Single-residue changes in a nanobody against a GAF domain-containing protein

The target is a GAF domain-containing protein from Mikania micrantha.

Target sequence: MSIKINNVMRKFNFRGQLGFIQFWEAAPISNDTVHMVVGKQYRLNGDHVGLTNYRTYCLNYDALIVGPDTQVDQMVLAGLAAQTGFAYQGTSNDRDQIMGQLVMPVYTNMRGHQTFLGVIEFVTPSPKATYVDDFEHLKKLLKKENLTTPEDIQE

Starting nanobody, numbered sequentially along the chain: QVQLQESGGGLVQAGGSLRLSCAAAGRTVSDYAMGWFRQAPGKEREFVGTMFSSSGSTYYADSVKGRFIISRDNAKNTVYLQMNSLKPEDTAVYYCAARDPSTFTEGGWDYWGQGTQVTVSS

Folding the sequences together gives this model.
Amino acid sequence: MSIKINNVMRKFNFRGQLGFIQFWEAAPISNDTVHMVVGKQYRLNGDHVGLTNYRTYCLNYDALIVGPDTQVDQMVLAGLAAQTGFAYQGTSNDRDQIMGQLVMPVYTNMRGHQTFLGVIEFVTPSPKATYVDDFEHLKKLLKKENLTTPEDIQE
Amino acid sequence: QVQLQESGGGLVQAGGSLRLSCAAAGRTVSDYAMGWFRQAPGKEREFVGTMFSSSGSTYYADSVKGRFIISRDNAKNTVYLQMNSLKPEDTAVYYCAARDPSTFTEGGWDYWGQGTQVTVSS
């Protein structure tokens, strides 16, 4: 897992934005529970201490456990995306820094069946008014790799 | 299209150690998330642990955390489960599994070995 995800992250165009992109790889524990870890591969555009601190925070999980009754860590919006199956944009307050996030659950689509692969996360050092353009950009990149994400972004 | 075969099971006394192997043929184990599961008689299959493909990080069920260690030898295309401080409740058939989301399978683990019996005597 997976040349496809790495291709999507490599092709992501930051469009001059400071930020980074990473992937939370998911695997099932049981029928309704997954565990996720961030991969070693990621892309950083710019130098910002808040981005580095957030990446370190994500790396400190042994695994992010997500089931139907899990209390979602509000600082790691990827857990909510995994739990609900929706894409989200939001803010994260990490030690007096407010950062912006876009999280997108990623699925493969094989013969009408979808398998949850994990969550792509794009983080900016300041919140944006909208992540719709980044969402649409990533959705197109995913489609080129025969991967899907939900049609709409939530708050 | 990976075939998995477990080995290394057997009878061991409580407090002892055993190392299970999961040899893969066809595809490279580092391309997959690799899992270990176990099933005791009359019980449902239970998650034991995972090694993730993207990081090589491991995660373990609480019942085995600190006692079991998953490792990988890419040259031998083999994943291991080192089981230490074994208890009678660890008695089960142990299965390795591989997750390849590019294949068509419900349940999320796509390939399974045949299993190897581990028996821990008191």

Nothing here is measured; all structures and outcomes are computed predictions.

1. Assuming the binder's serine 54 changes to lysine, the complex is predicted to be far less stable than with the starting design, the initial baseline. Ser54, in CDR2, hydrogen-bonds to target Glu25 through both side chain and backbone, and to the backbone of target Lys40. Lysine could in principle pair with glutamate, but it yields no reliable pose, perhaps because it is too long for this site.

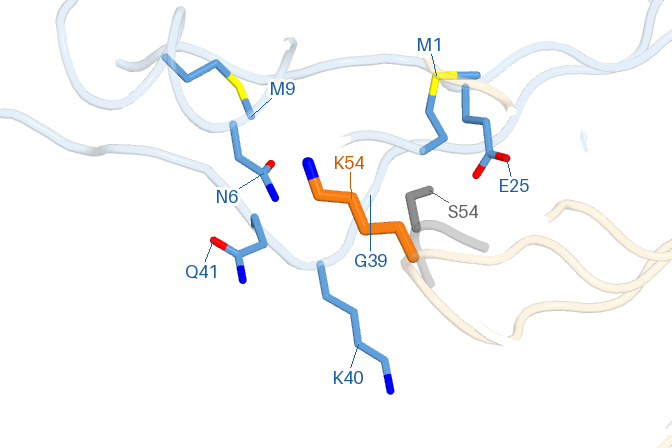
Serine 54 (gray) to lysine (orange), overlaid on the baseline pose, with target residues including Glu25 and Lys40 in blue. The close-ups each come from a single predicted structure, whose polar contacts are dashed; the text counts only contacts that most of the models share.

2. Once phenylalanine 52 is changed to leucine, the modelled interaction is severely undermined. This CDR2 ring rests against target Glu25, Ala27, His35 and Val37. The variant cannot be placed with confidence, suggesting that hydrophobicity alone does not replace the flat ring.

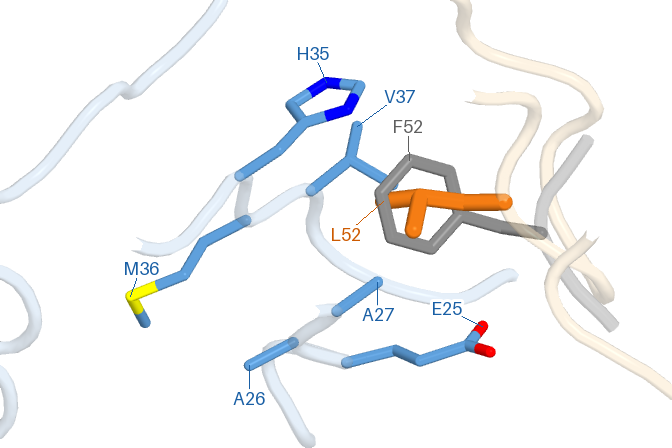
Phenylalanine 52 to leucine, with target Glu25, Ala27, His35 and Val37.

3. Serine 53 to asparagine: predicted binding deteriorates sharply. Like its CDR2 neighbour Ser54, Ser53 holds target Glu25 through side-chain and backbone hydrogen bonds. Asparagine gives no dependable pose; its larger amide may be unable to match the hydroxyl's geometry.

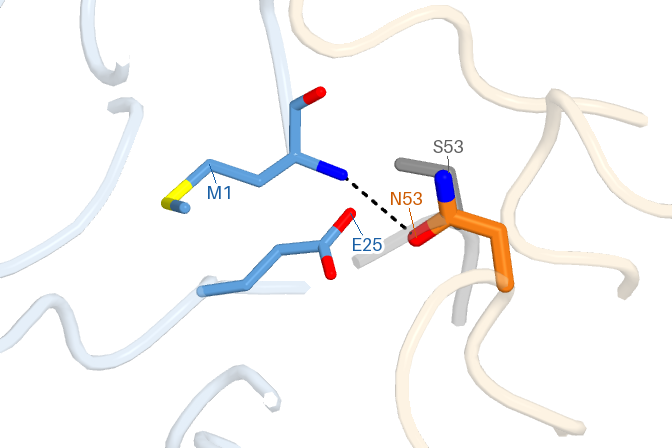
Serine 53 to asparagine, beside target Met1 and Glu25.

4. Grafting the change of phenylalanine 52 to methionine onto the baseline greatly loosens its predicted grip. Methionine is flexible but lacks the aromatic face that meets target His35 and Val37, and the binder's placement becomes uncertain.

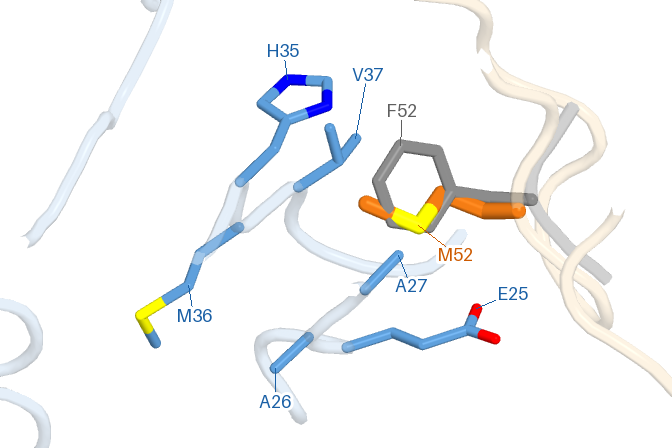
Phenylalanine 52 to methionine, near target Ala27, His35 and Val37.

5. If the binder's threonine 58 changes to valine, the complex is expected to be more stable. Thr58, in CDR2, only grazes target Asp62, and valine, with a methyl in place of the hydroxyl, makes no persistent target contact. The contacts do not explain the gain. Val58 enters the baseline.

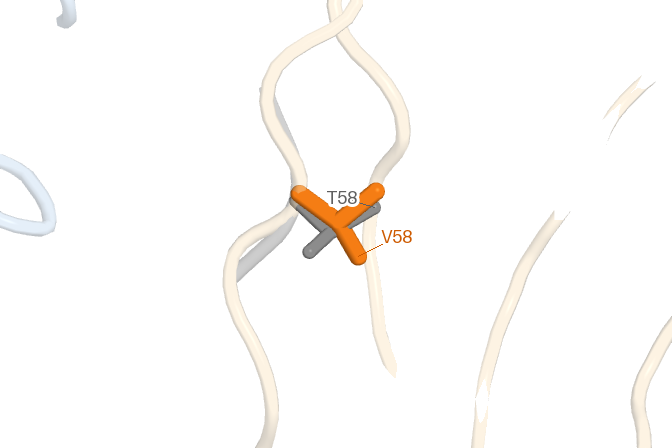
Threonine 58 to valine, with no target residue close enough to draw.

6. Once alanine 33 becomes aspartate, the computed interaction is much weaker. Ala33, in CDR1, lies just within reach of target Glu25. No reliable pose emerges, plausibly because the new carboxylate repels that glutamate.

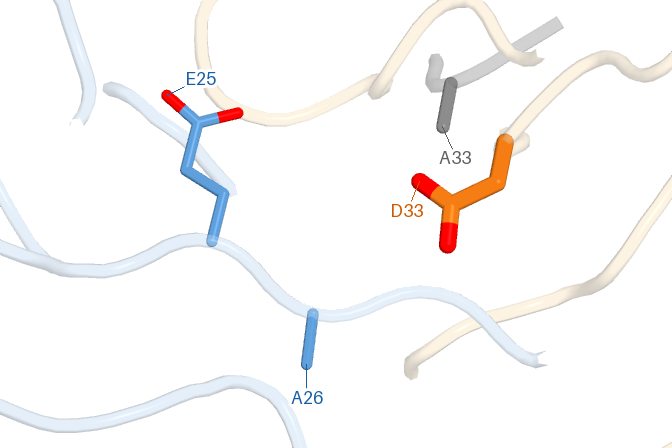
Alanine 33 to aspartate, beside target Glu25 and Ala26.

7. Phenylalanine 52 to tryptophan: predicted binding falls far below the baseline. Aromatic character is kept, yet the binder finds no convincing position. The double ring may be too large for the space between target Glu25, Ala27, His35 and Val37.

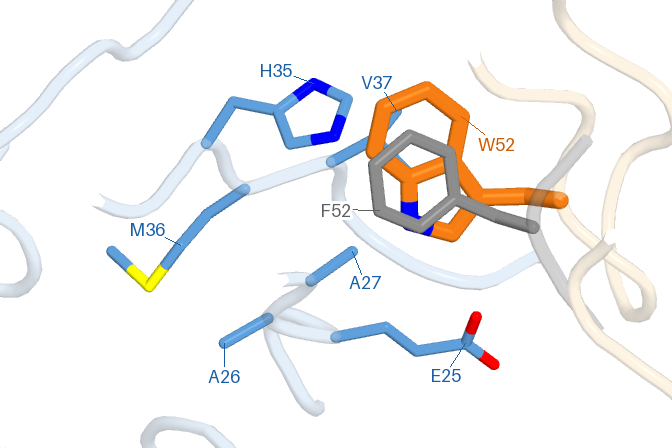
Phenylalanine 52 to tryptophan, with target Glu25, Ala27, His35 and Val37.

8. Changing glycine 108 to phenylalanine leaves the baseline's predicted grip about the same. Gly108, in CDR3, brushes target Pro28, whereas the ring lies against Pro28, Ile29 and Ser30. The added contact brings no evident benefit, and glycine stays.

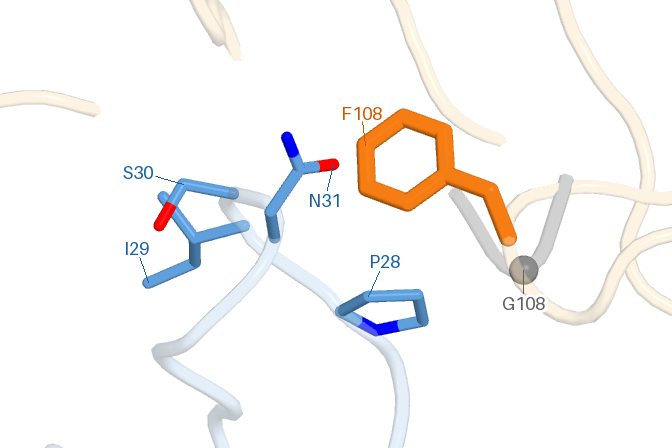
Glycine 108 to phenylalanine, near target Pro28, Ile29 and Ser30.

9. Assuming serine 53 changes to glycine, the modelled complex is far less stable. Both hydrogen bonds from this position to target Glu25 disappear, and binder Ser54 loses its packing against Glu25 and its backbone bond to target Lys40. Binder Ser57 gains contact with target Val37, apparently without compensating. The Ser53 hydroxyl probably helps organize this part of CDR2.

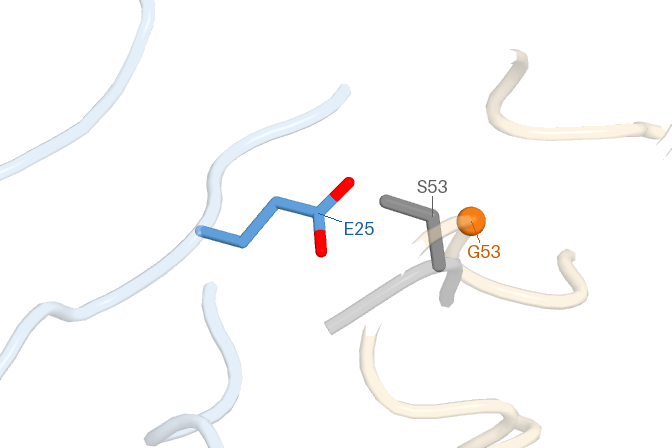
Serine 53 to glycine, beside target Glu25.

10. Once tyrosine 59 is changed to isoleucine, the predicted interaction is weakened. Tyr59, in CDR2, spans target His35, Asp62, Ala63 and Ile65. Isoleucine keeps His35 and Ala63 and adds Val37 but loses the other two, so shorter reach toward that target loop may be the cost. Packing also lapses between binder Thr50 and target His35, and between binder Phe104 and target Arg111.

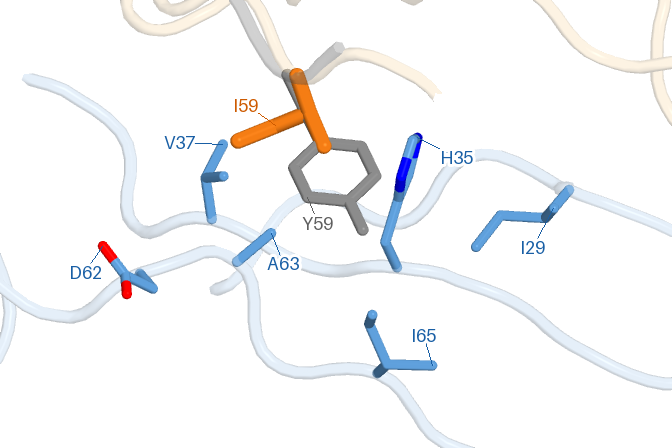
Tyrosine 59 to isoleucine, with target His35, Val37, Asp62, Ala63 and Ile65.

11. Tyrosine 59 to arginine: predicted binding improves over the baseline. Arginine trades the ring's broad packing for contact with target Val37 and a hydrogen bond to the backbone of target Tyr61. Binder Thr50 and Phe104 lose the same contacts as with isoleucine, so the difference probably lies in arginine's long reach and polar tip. Arg59 is carried forward.

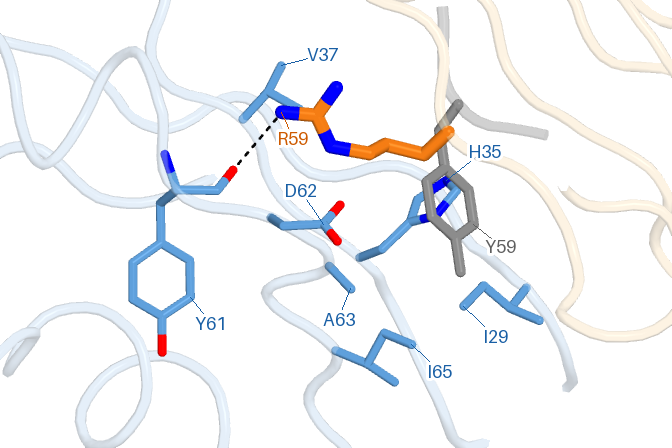
Tyrosine 59 to arginine, with target His35, Val37, Tyr61 and Asp62.

12. Grafting the change of phenylalanine 104 to proline onto the baseline improves its computed grip. Phe104, in CDR3, only skims target Met110, His113 and Thr115, while proline settles against Thr115 and Leu117. Binder Ser53 gains a backbone hydrogen bond with target Met1, and binder Ser54 and Pro101 now touch target Met1 and Ser2, respectively. Proline's rigidity may hold CDR3 in a better-fitting shape. Pro104 joins the baseline.

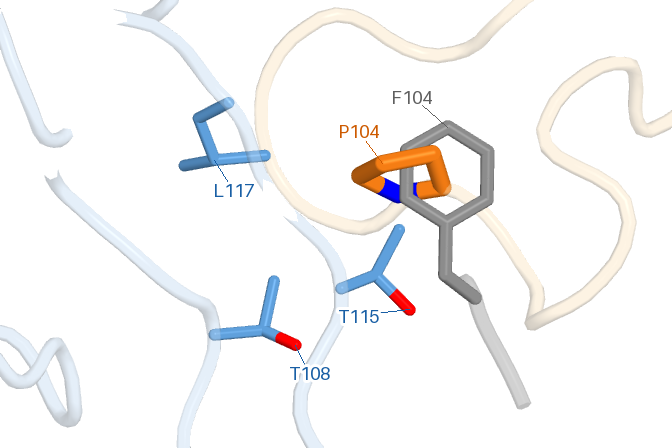
Phenylalanine 104 to proline, near target Thr108, Thr115 and Leu117.

13. If arginine 99 changes to leucine, the complex is expected to be much less stable. Arg99, in CDR3, hydrogen-bonds to the backbones of target Ala26 and Phe116 and lies along Ala27 and Pro28. Leucine keeps only the Pro28 contact, and the hydrogen bonds from binder Thr50 to target His35 and binder Ser53 to target Met1 also vanish. Arginine appears to bridge two target segments in a way a nonpolar side chain cannot.

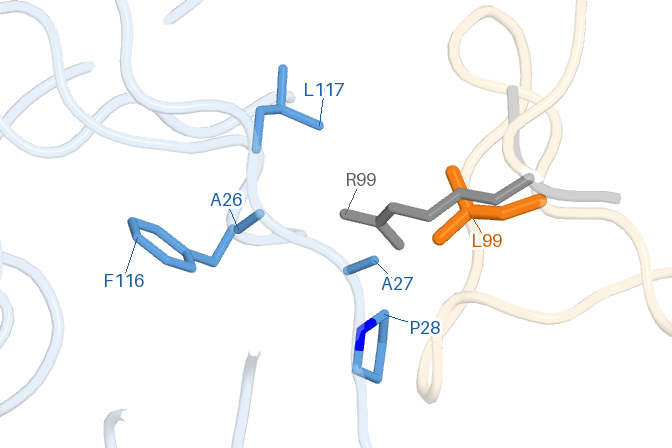
Arginine 99 to leucine, with target Ala26, Ala27, Pro28 and Phe116.

14. Once arginine 99 becomes tyrosine, the modelled interaction is greatly undermined. Tyrosine preserves packing against target Ala27 and Pro28 but makes neither bond to the target backbone, and binder Ser53 and Ser54 lose their contacts with target Met1. This supports the inference that arginine's hydrogen bonds matter beyond its bulk.

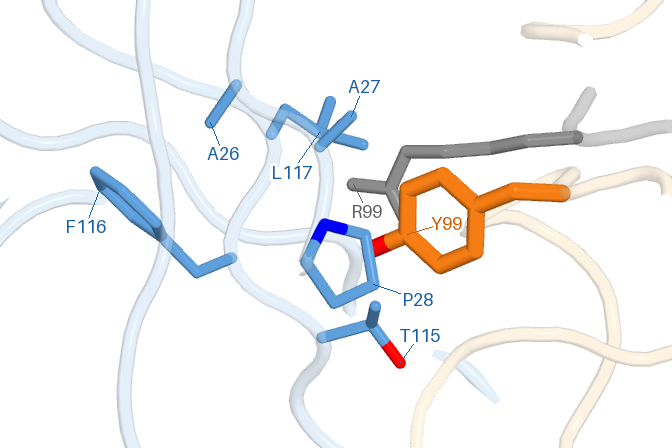
Arginine 99 to tyrosine, with target Ala26, Ala27, Pro28 and Phe116.

15. Serine 53 to valine: computed binding deteriorates steeply. Valine retains the backbone hydrogen bond to target Glu25 but loses the side-chain one, along with the bond to target Met1. Binder Ser102 also loses contacts with target Ser2, Ile3 and Lys4. Together with asparagine and glycine, this points to a need for a small hydroxyl side chain.

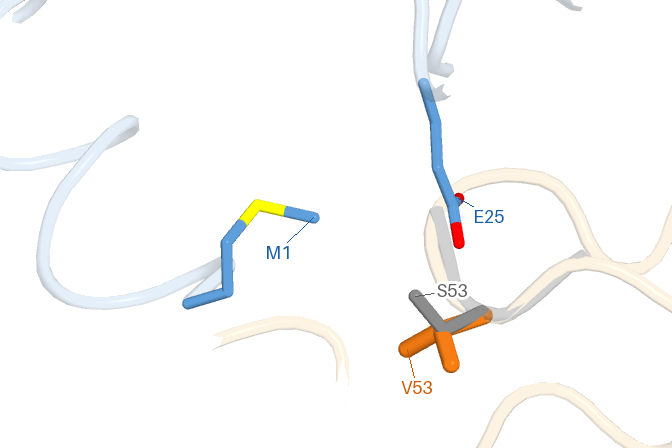
Serine 53 to valine, beside target Met1 and Glu25.

16. Changing phenylalanine 52 to glycine drastically loosens the baseline's predicted grip. No side chain remains to cover the target strands around Ala27 and Val37, and no trustworthy pose results. Smaller, more flexible and larger replacements all fare badly, suggesting a close fit to phenylalanine's shape.

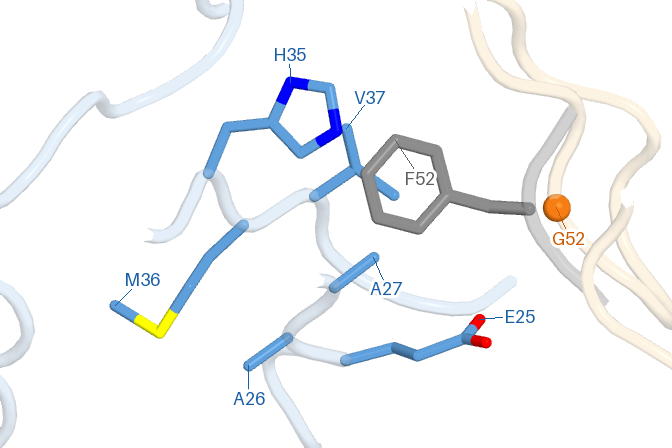
Phenylalanine 52 to glycine, overlaid on the baseline pose, with target Glu25, Ala27, His35 and Val37.

17. Assuming tryptophan 109 changes to leucine, the predicted complex is far less stable. Trp109, in CDR3, rests on target Ala27 and Pro28 and hydrogen-bonds to the Pro28 backbone. Leucine makes no lasting contact, the pose shifts, and binder Arg99, Pro101 and Ser102 each lose a target contact. The indole may therefore brace the surrounding loop.

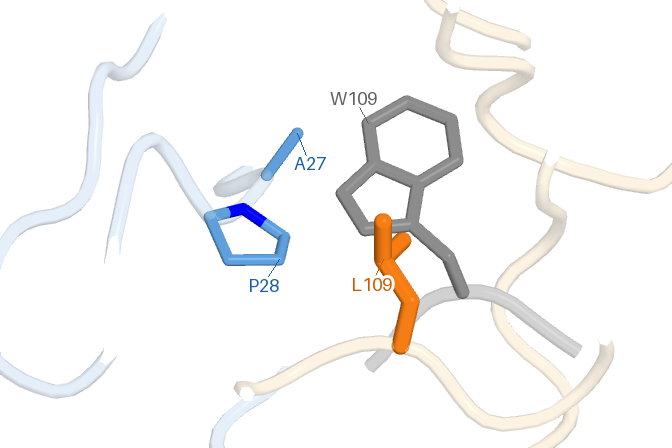
Tryptophan 109 to leucine, near target Ala27 and Pro28.

18. Once tryptophan 109 is changed to valine, the computed interaction is severely weakened. Valine still touches target Pro28 but lacks the hydrogen bond, and neither it nor binder Arg99 packs against target Ala27. Binder Ser53 and Ser54 lose their contacts with target Met1. A small hydrophobic group seems unable to replace the indole's broad surface and hydrogen-bond donor.

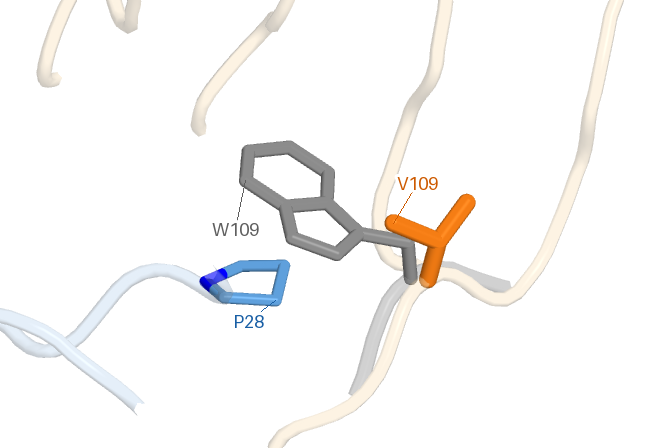
Tryptophan 109 to valine, with the earlier binder overlaid on the new pose beside target Pro28.

The best design combines threonine 58 to valine, tyrosine 59 to arginine and phenylalanine 104 to proline. Its interface is confidently modelled, and it is predicted to bind far better than the starting design.

Final sequence: QVQLQESGGGLVQAGGSLRLSCAAAGRTVSDYAMGWFRQAPGKEREFVGTMFSSSGSVRYADSVKGRFIISRDNAKNTVYLQMNSLKPEDTAVYYCAARDPSTPTEGGWDYWGQGTQVTVSS

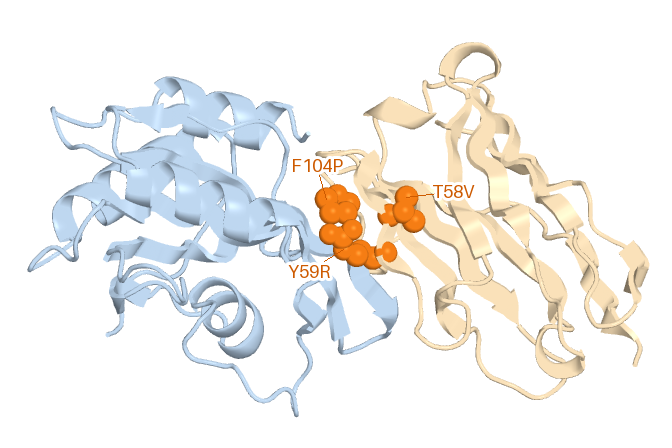
The final complex, with the target pale blue, the binder pale orange and the changed side chains as orange spheres.

The predictions favor a binder centred on the target strand from Glu25 to Pro28. In CDR2, they favor serines at 53 and 54 to hydrogen-bond with target Glu25, and phenylalanine at 52 to lie across Ala27, His35 and Val37. In CDR3, they favor Arg99 and Trp109, which each combine packing with hydrogen bonding to the target backbone. Around this core, they prefer a long hydrogen-bond donor at binder position 59, a compact proline at 104 and, for reasons the contacts do not reveal, valine at 58. They disfavor resizing the core side chains, removing their hydrogen-bonding groups, or placing an acidic residue at binder position 33 near target Glu25. Extra contact alone, as at binder position 108, brings no predicted gain.